# Shaping a nanobody against a TetR family regulator

The surface this nanobody covers is mostly helical, with acidic side chains lying beside a patch of alanines and leucines and a short loop. It belongs to a TetR family transcriptional regulator from Celeribacter. All structures here are computed, so every effect on binding is a prediction rather than a measurement.

Target sequence: MTKAKSRRVGRPEGQRNLADLILDRAEILFAEQGYSGTTLRQVADAADVTSAMTAYYFRNKENLFREVFLRRGLDVAQQRMDRLADLGETGGVSIEALVRAFLEPSSKLRKSAQGRAFLRLHARLHMEPEPLSYALRREVYDLSTRAYVEAISALLPDQPERRIYQKMSLMVGAYLYAFSDTNRLKELAMAEDATDDLLETTVAFGVGGFLA

Starting nanobody: QVQLQESGGGLVQAGGSLRLSCTTSGFTFSIYRMSWFRQAPGEEREFVGEISPRGGTTRYADSVKGRFTISRDNAKNTFYLQMNSLKTEDTAVYYCARGQIGSGGGYSAGDYDPWGQGTQVTVSS

Structure prediction before any mutation:
Amino acid sequence: MTKAKSRRVGRPEGQRNLADLILDRAEILFAEQGYSGTTLRQVADAADVTSAMTAYYFRNKENLFREVFLRRGLDVAQQRMDRLADLGETGGVSIEALVRAFLEPSSKLRKSAQGRAFLRLHARLHMEPEPLSYALRREVYDLSTRAYVEAISALLPDQPERRIYQKMSLMVGAYLYAFSDTNRLKELAMAEDATDDLLETTVAFGVGGFLA
Amino acid sequence: QVQLQESGGGLVQAGGSLRLSCTTSGFTFSIYRMSWFRQAPGEEREFVGEISPRGGTTRYADSVKGRFTISRDNAKNTFYLQMNSLKTEDTAVYYCARGQIGSGGGYSAGDYDPWGQGTQVTVSS
């Protein structure tokens, strides 16, 4: 997908919009029903297109699921890399700054229904030991996760890198639960404001975890 | 596995130009400040210049300002030192070095780890 691909007049805007619509509907369904519980027909119906049209754009359910996850996941991973580089430009790199830079792109997804669906989808995928789940997480997140572990490890030289990977894994589990609609915090605390400042609490939790 | 390898050194006449390269591997190049140092025989390593992770800022020793330029290509994991208007005083072994995360940069060799093996630059009169 480079600039080297010529400026073609024959790729209409409507084709791009329809594929995005199918991805949007699929994202909601996969988040609600899981990979196994979702069919191409259900996605087609939700997007008000034929199953043939869905297959034209995405071939099969596995590829549709891949494209749903890649679209939003690669954007999150890129934002993480950009923020990490920005910290290096200013010279103010700290554990808190790194944790915040890692978490903020995902926390921003909480602001929209579509973003919350992706967070639910990501949480579901993380608990599935399926080869598809591992392949997608590797493709999307390994580069950025390694970069953050590398930077955190450099600031904590008394901890072996394997321990920083373990703590990163714990922080990922914590934020996937905390940022999902299923955290039940409002119910447990019996307070509508129980999720206020959740990003800040999650940052503090992560910082404490890396420093322990 | 972390490697920094300098290249491009050699013999050049005073007033000439030379371009050094530092090719890196085994770490996430794009998040590190990178620096050039040099060492003449019998002397300590001397800071030459530094470039931020995205190339947004550069710093140079007073002795080379206006003559040397540092640049980087993050897609190739490589950064460069363009040396113009070379003087015999520029004769040294030139080292590339990776800035330590959190150091904020500096003129001290202790702010950098690891280092390349060095490349000789000799400026003849």
């Amino acid at each position: 997908m480079t600039k080297a691909k010529s400026r073609r007049v024959g790729r209409p805007e409507g084709q791009r919009n329809l594929a995005d619509l199918i991805l949007d509907r699929a994202e909601i369904l996969f988040a609600e029903q899981g990979y196994s519980g979702t069919t191409l027909r259900q996605v087609a119906d939700a997007a008000d297109v034929t199953s043939a049209m869905t297959a034209y754009y995405f071939r099969n359910k596995e590829n549709l699921f891949r494209e749903v996850f890649l679209r939003r996941g690669l954007d999150v991973a890129q934002q993480r890399m950009d923020r990490l580089a920005d910290l290096g430009e200013t010279g103010g790199v700290s554990i808190e700054a790194l944790v915040r830079a890692f978490l903020e792109p995902s926390s921003k997804l909480r602001k929209s229904a579509q973003g919350r669906a992706f967070l639910r989808l990501h949480a579901r995928l993380h608990m599935e030991p399926e080869p598809l789940s591992y392949a997608l997480r590797r493709e999307v997140y390994d580069l950025s996760t390694r970069a953050y572990v590398e930077a955190i490890s450099a600031l904590l030289p008394d901890q072996p890198e394997r321990r920083i990977y373990q703590k990163m894994s714990l922080m990922v589990g914590a934020y996937l639960y905390a940022f999902s609609d299923t955290n039940r915090l409002k119910e447990l605390a019996m307070a509508e404001d129980a999720t206020d400042d959740l990003l800040e609490t999650t940052v503090a939790f992560g910082v404490g975890g890396f420093l322990a | 596995q972390v490697q920094l390898q300098e290249s491009g050194g050699g013999l050049v006449q005073a007033g000439g130009s030379l371009r050094l390269s530092c090719t890196t591997s085994g770490f996430t190049f794009s998040i590190y400040r990178m620096s050039w140092f040099r060492q003449a025989p019998g002397e300590e390593r001397e800071f030459v210049g530094e470039i931020s992770p995205r190339g947004g800022t550069t710093r140079y020793a007073d002795s080379v300002k206006g003559r040397f330029t540092i640049s980087r290509d993050n897609a190739k994991n490589t950064f460069y030192l363009q040396m113009n208007s070379l003087k015999t005083e520029d004769t040294a072994v030139y080292y590339c070095a990776r800035g330590q995360i959190g150091s904020g940069g500096g003129y001290s060799a202790g702010d950098y780890d690891p280092w390349g093996q060095g490349t000789q630059v000799t400026v003849s009169s």

Residues are numbered sequentially along each chain, not by an antibody scheme.

All three binding loops take part at the start. In CDR1, binder Thr28 and Tyr32 hydrogen-bond to target Glu150, while binder Ile31 rests on target Leu84. In CDR2, binder Ser52, Pro53, Arg54 and Gly56 gather around target Glu89, and the arginine forms salt bridges with target Asp82 and Asp86. In CDR3, binder Ile101 lies against target Val93, Ala154 and Leu155. Each variant carries replacements in the binder and is compared with the current lead, initially this design.

## Thr28→Ile + Gly56→Asp + Gly102→Ser

This variant is predicted to destabilize the complex strongly. It has no reliable modeled pose, so any explanation is an inference. Isoleucine lacks the hydroxyl that binder Thr28 offers target Glu150, and aspartate brings negative charge near target Glu89. The starting design stays.

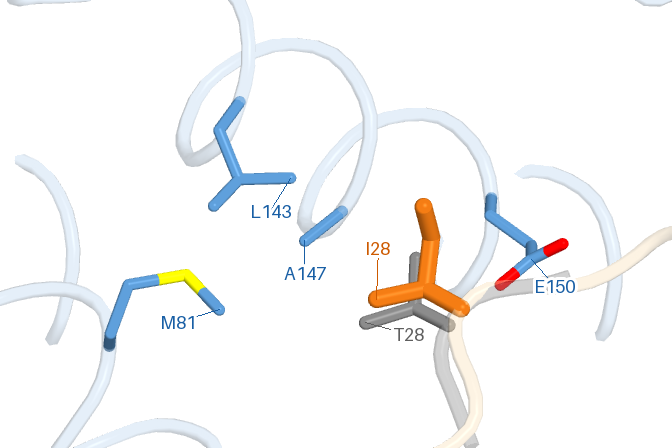
Thr28→Ile, with the old side chain in gray, the new in orange, and target Met81, Leu143, Ala147 and Glu150 in blue. Only one of the repeated predictions is pictured each time, with dashes for its possible hydrogen bonds; a bond that most other predictions lack is treated as absent in the text.

## Gly56→Lys + Gly104→His

The pair is predicted to stabilize the complex, and the variant becomes the current lead. Binder Lys56 leans against target Glu89, where glycine made a backbone hydrogen bond. Binder His104 meets target Gly91 and Gly92, a loop that glycine hardly reached. Positive charge near an acidic surface may help, as may the added loop contact, but the two effects cannot be separated.

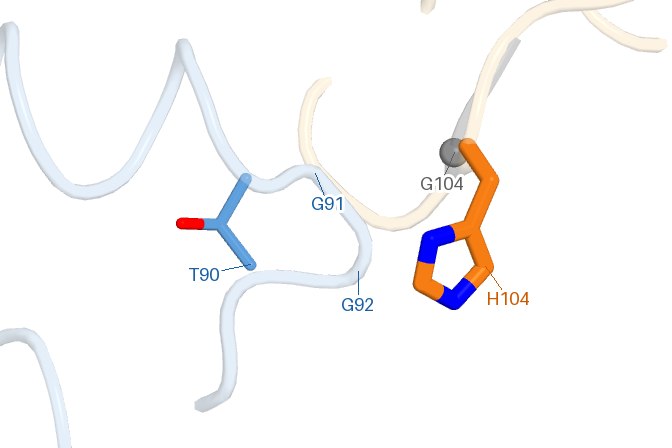
Gly104→His beside target Thr90, Gly91 and Gly92.

## Pro53→Leu + Gly102→Phe

A large destabilization is predicted, and both replacements are dropped. Binder Leu53 adds target Ala85 to proline's contacts, and binder Phe102 reaches target Gly88, Val93, Leu98, Ala151 and Leu155. However, binder Ile101 loses target Val93 and Ala154, and binder Arg33 loses a hydrogen bond to the backbone of target Glu89. The larger side chains may gain their contacts at their neighbors' expense.

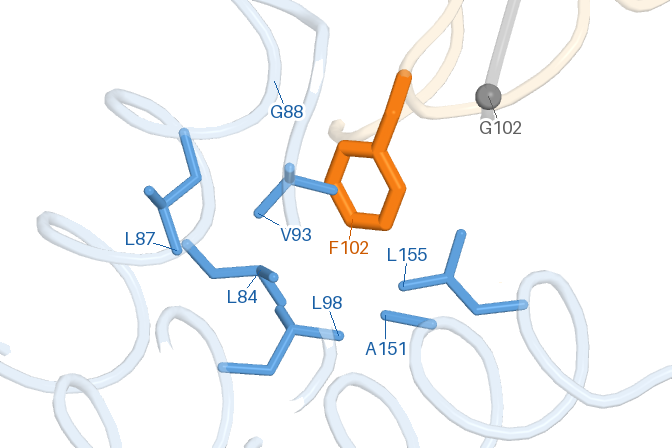
Gly102→Phe among target Val93, Leu98, Ala151 and Leu155, with the old binder laid onto the new pose.

## Phe27→Trp + Arg54→Gly + Gly102→His

These replacements are predicted to destabilize the complex severely, leaving no trustworthy pose. Binder Phe27 and Gly102 only graze the target in the current lead, whereas binder Arg54 pairs with target Asp82 and Asp86. Losing those salt bridges is a plausible cause, though the two new rings could also interfere.

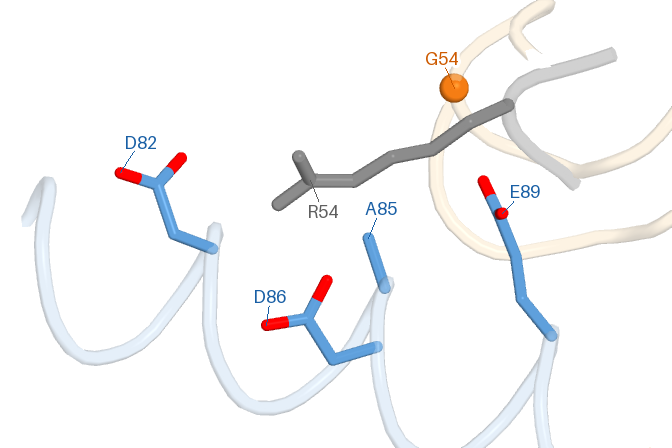
Arg54→Gly opposite target Asp82, Ala85, Asp86 and Glu89.

## Tyr32→Trp + Arg54→Glu + Gly55→His

The predicted complex is far less stable with this set. Binder Glu54 puts negative charge close to target Asp86 and Glu89, probably turning attraction into repulsion. Binder Trp32 touches target Glu150 and Ala154 but lacks tyrosine's hydrogen bond, and binder His55 makes little contact. A new salt bridge from binder Lys56 to target Asp86 does not rescue the variant.

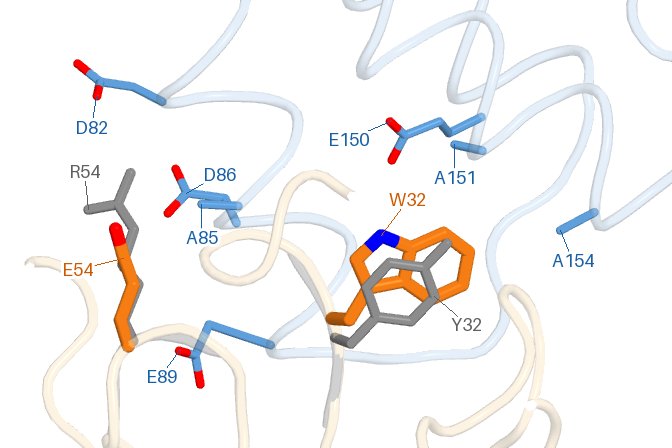
Arg54→Glu and Tyr32→Trp with target Asp82, Asp86, Glu89, Glu150 and Ala154.

## Ile101→Phe + Gly102→Phe + His104→Gly

This combination is predicted to destabilize the complex and is set aside. Binder Phe101 reaches target Leu84 and Leu98, while binder Phe102 takes over isoleucine's contacts with target Ala154 and Leu155. Binder Gly104 lets go of the target loop, and the backbone hydrogen bond between binder Ser103 and target Gly92 disappears. The extra aromatic surface apparently fails to repay this rearrangement.

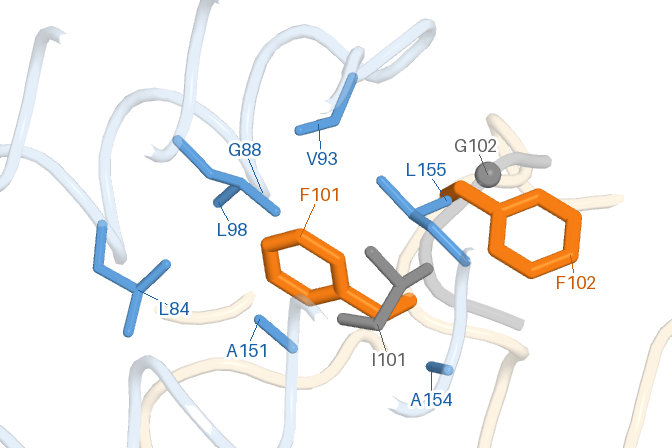
Ile101→Phe and Gly102→Phe against target Leu84, Val93, Leu98, Ala154 and Leu155.

## Pro53→Arg + His104→Asn

Here the prediction is a sharp loss of stability, with no dependable placement of the nanobody. In the current lead, binder Pro53 sits against target Gly88 and Glu89. A long, flexible arginine may fit poorly there despite its favorable charge, although the change at binder position 104, beside the target loop, could contribute.

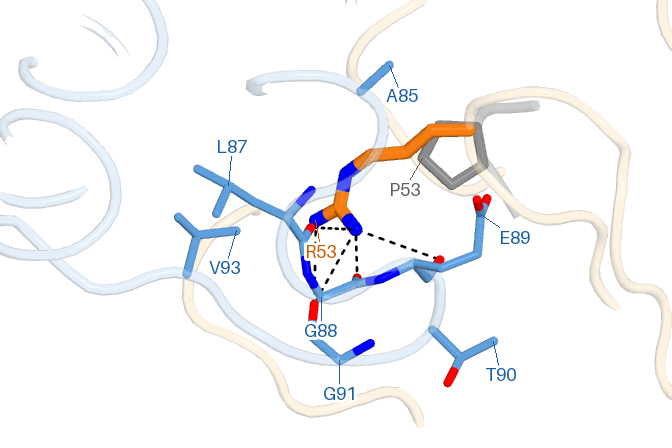
Pro53→Arg near target Ala85, Gly88 and Glu89.

## Thr28→His + Pro53→Val + Arg54→His

Together these are predicted to destabilize the complex greatly, and the new contacts are uncertain. Histidine is shorter than arginine and mostly neutral, so it is unlikely to preserve the salt bridges to target Asp82 and Asp86. The binder also gives up proline's backbone constraint and threonine's hydroxyl near target Glu150.

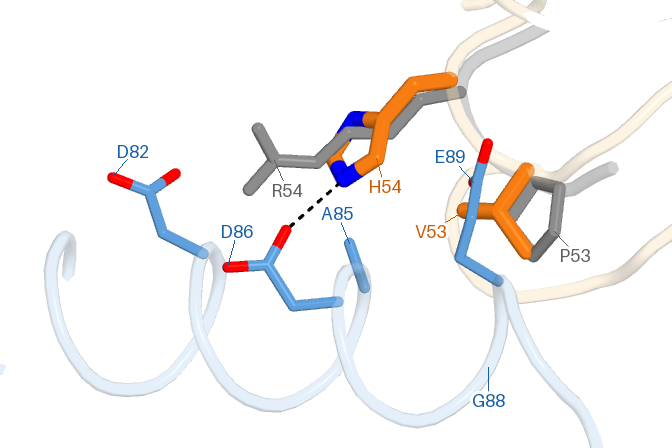
Arg54→His and Pro53→Val with target Asp82, Asp86, Gly88 and Glu89.

## Thr28→Tyr + Gln100→Phe + Gly106→Ser

This variant is predicted to stabilize the complex and takes over as the current lead. Binder Tyr28 trades threonine's hydrogen bonds to target Glu150 for one to target Gln78, and lays its ring against target Met81 and Leu143. Other contacts shift as well: binder Ile31 gains target Met81 and Ala85, while binder Ile101 leaves target Val93, Ala154 and Leu155.

Binder Phe100 and Ser106 make no lasting contact. Tyrosine, whose ring and hydroxyl suit a nonpolar patch with a polar edge, is therefore a plausible contributor, though it is not tested alone.

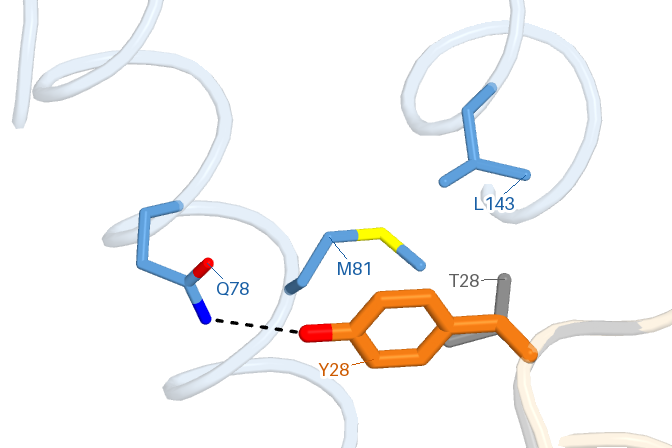
Thr28→Tyr with target Gln78, Met81 and Leu143, the old binder superimposed on the new pose.

## Ile31→Val + Ser52→His + Ser103→Lys

Strong destabilization is predicted for this trio. Binder Val31 keeps isoleucine's contacts and adds target Leu84, binder His52 hydrogen-bonds to the backbone of target Gly88 and Glu89, and binder Lys103 only brushes the surface. Elsewhere, binder Pro53 slips off target Glu89, and binder Arg33 and Gly102 lose hydrogen bonds to the target backbone. These mixed changes do not clearly explain so large a penalty.

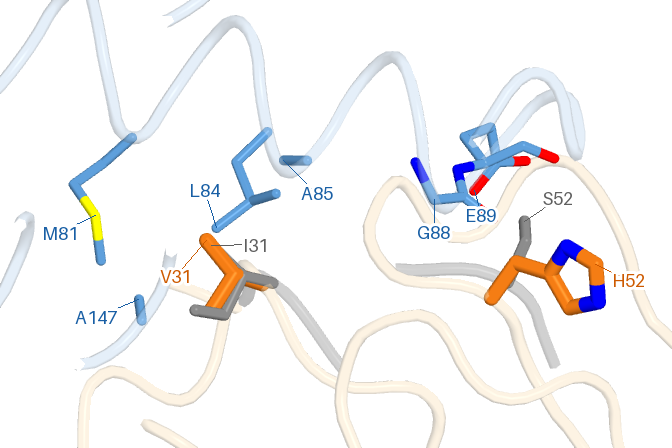
Ile31→Val and Ser52→His with target Met81, Leu84, Ala85, Gly88 and Glu89.

## Ser52→Arg + Ser103→Gly + His104→Gly

The complex is predicted to become more stable, so all three replacements enter the current lead. Binder Arg52 lies along target Glu89 and hydrogen-bonds to its backbone, while binder Thr57 gains hydrogen bonds to the same glutamate. The two glycines make little or no contact, and binder Arg33 and Gly102 again lose their bonds to the target backbone. A fuller grip on the glutamate may outweigh those losses, although added CDR3 flexibility could also matter.

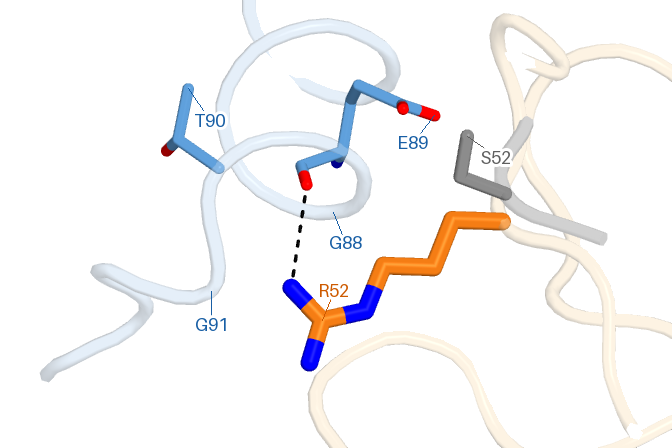
Ser52→Arg beside target Gly88, Glu89, Thr90 and Gly91.

## Pro53→Ala + Phe100→Arg

This pair is predicted to destabilize the complex heavily, and no convincing pose emerges. Binder Pro53 fits against target Ala85 and Gly88 in the current lead, whereas binder Phe100 is peripheral. Alanine is small, so proline's ring and rigidity may matter more than compactness alone, though the arginine could share the blame.

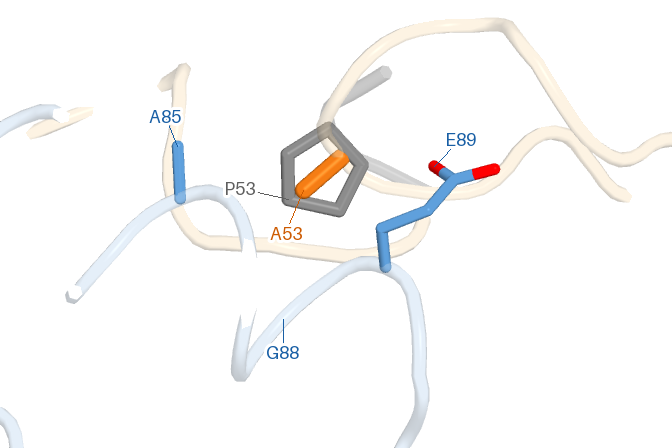
Pro53→Ala facing target Ala85, Gly88 and Glu89.

## Pro53→Arg + Lys56→Met + Ile101→Asn

Predicted stability falls steeply, and the binding geometry is unresolved. Binder Ile101 covers target Leu84, Ala147, Glu150 and Ala151 in the current lead, a largely nonpolar patch that probably suits asparagine poorly. The variant also removes the proline and lysine from CDR2, so no single cause stands out.

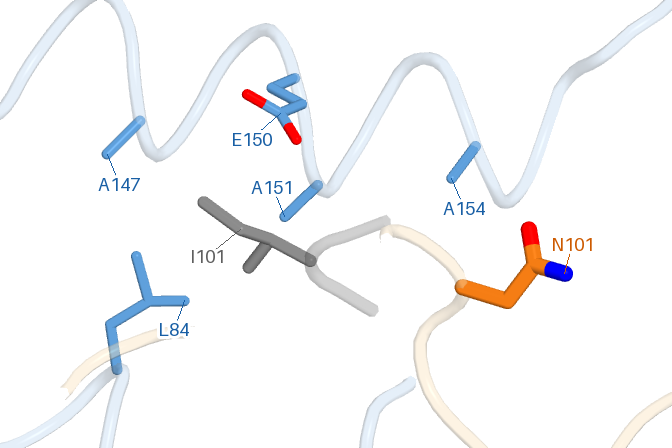
Ile101→Asn near target Leu84, Ala147, Glu150 and Ala151, with the variant laid onto the earlier design's pose.

## Arg52→Asn + Gly55→Tyr

These two are predicted to destabilize the complex strongly, without a credible pose to inspect. Asparagine may be too short to reproduce arginine's bond to the backbone of target Glu89. Binder Gly55 bonds to that glutamate through its own backbone, and tyrosine might disturb the loop shape that allows this.

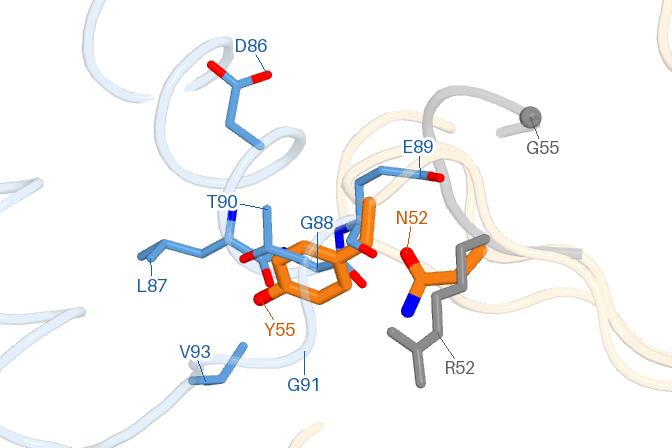
Gly55→Tyr and Arg52→Asn around target Asp86, Gly88 and Glu89, with the variant placed on the earlier design's pose.

## Tyr28→Thr + Arg54→Asn + Phe100→Tyr

A much less stable complex is predicted, and the nanobody cannot be placed with confidence. Threonine lacks tyrosine's reach toward target Gln78, Met81 and Leu143, while neutral asparagine cannot form arginine's salt bridge with target Asp86. Two anchors are probably weakened at once, with binder position 100 a less obvious cause.

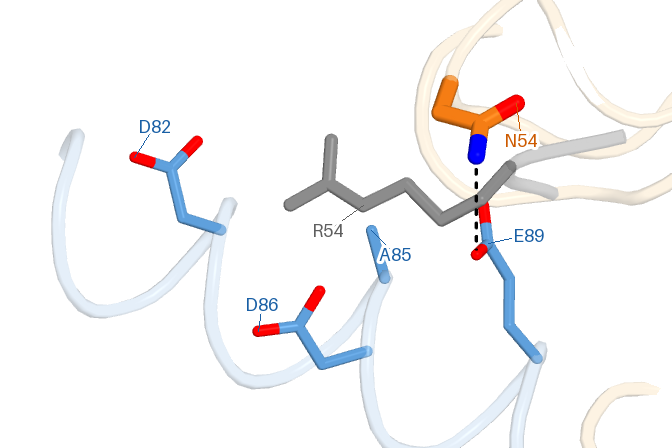
Arg54→Asn opposite target Asp82, Ala85, Asp86 and Glu89.

## Lys56→Tyr + Ile101→Trp

The two aromatic replacements are predicted to destabilize the complex greatly. Binder Tyr56 retains lysine's contacts with target Glu89. Binder Trp101 keeps target Leu84 and Ala151 but exchanges target Ala147 and Glu150 for Leu87, Gly88 and Val93. The contacts alone do not explain the result, though lost positive charge or excess bulk might.

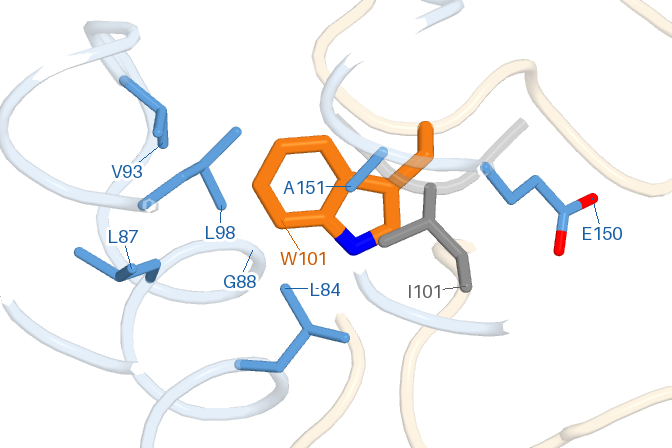
Ile101→Trp among target Leu84, Leu87, Gly88, Val93 and Ala151.

## Tyr28→Arg + Gly55→Tyr

This variant is predicted to destabilize the complex severely, and the current lead stands. The nanobody adopts a different pose, in which binder Arg28 abandons tyrosine's patch and merely skims target Gln15 and Asn17. Binder Tyr55 meets target Leu74, Asp75 and Gln78, hydrogen-bonding to the aspartate instead of target Glu89. These contacts appear to be a poor substitute for the earlier arrangement.

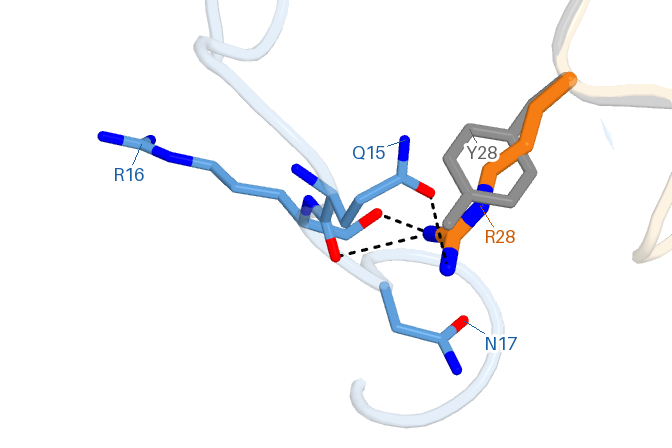
Tyr28→Arg near target Gln15, Arg16 and Asn17, with the old binder laid onto the new pose.

## The resulting design

The best design carries Thr28→Tyr + Ser52→Arg + Gly56→Lys + Gln100→Phe + Ser103→Gly + Gly106→Ser, with binder position 104 back at glycine. Its modeled interface is confident, and the complex is predicted to be far more stable than the starting one.

Final nanobody: QVQLQESGGGLVQAGGSLRLSCTTSGFYFSIYRMSWFRQAPGEEREFVGEIRPRGKTTRYADSVKGRFTISRDNAKNTFYLQMNSLKTEDTAVYYCARGFIGGGGSYSAGDYDPWGQGTQVTVSS

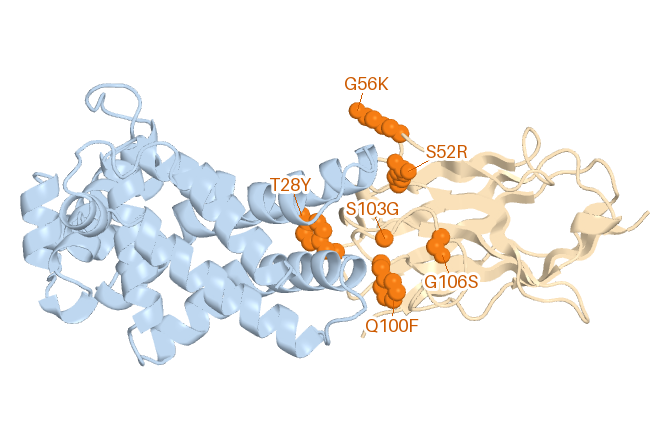
The whole final complex, with the target in pale blue, the binder in pale orange and side chains that differ from the start as orange spheres.

## What this target wants from a binder

The predictions favor a positively charged CDR2 wrapped around target Glu89. Binder Arg52 bonds to that residue's backbone, binder positions 54 to 57 offer it backbone hydrogen bonds, and binder Arg54 pairs with target Asp86. Binder Pro53 and Gly55 probably maintain the shape of this loop.

On the neighboring helical surface, the favored binder has Tyr28 against target Gln78, Met81 and Leu143, and its Tyr32 hydrogen-bonded to target Glu150. Medium-sized aliphatic side chains, binder Ile31 and Ile101, cover the mostly nonpolar surface nearby.

The predictions argue against acidic replacements in CDR2, against replacing binder Pro53, Arg54 or Gly55, and against large aromatic rings at binder positions 101 and 102, even when they add contacts. Because every variant combines replacements, these preferences are inferred from patterns across variants.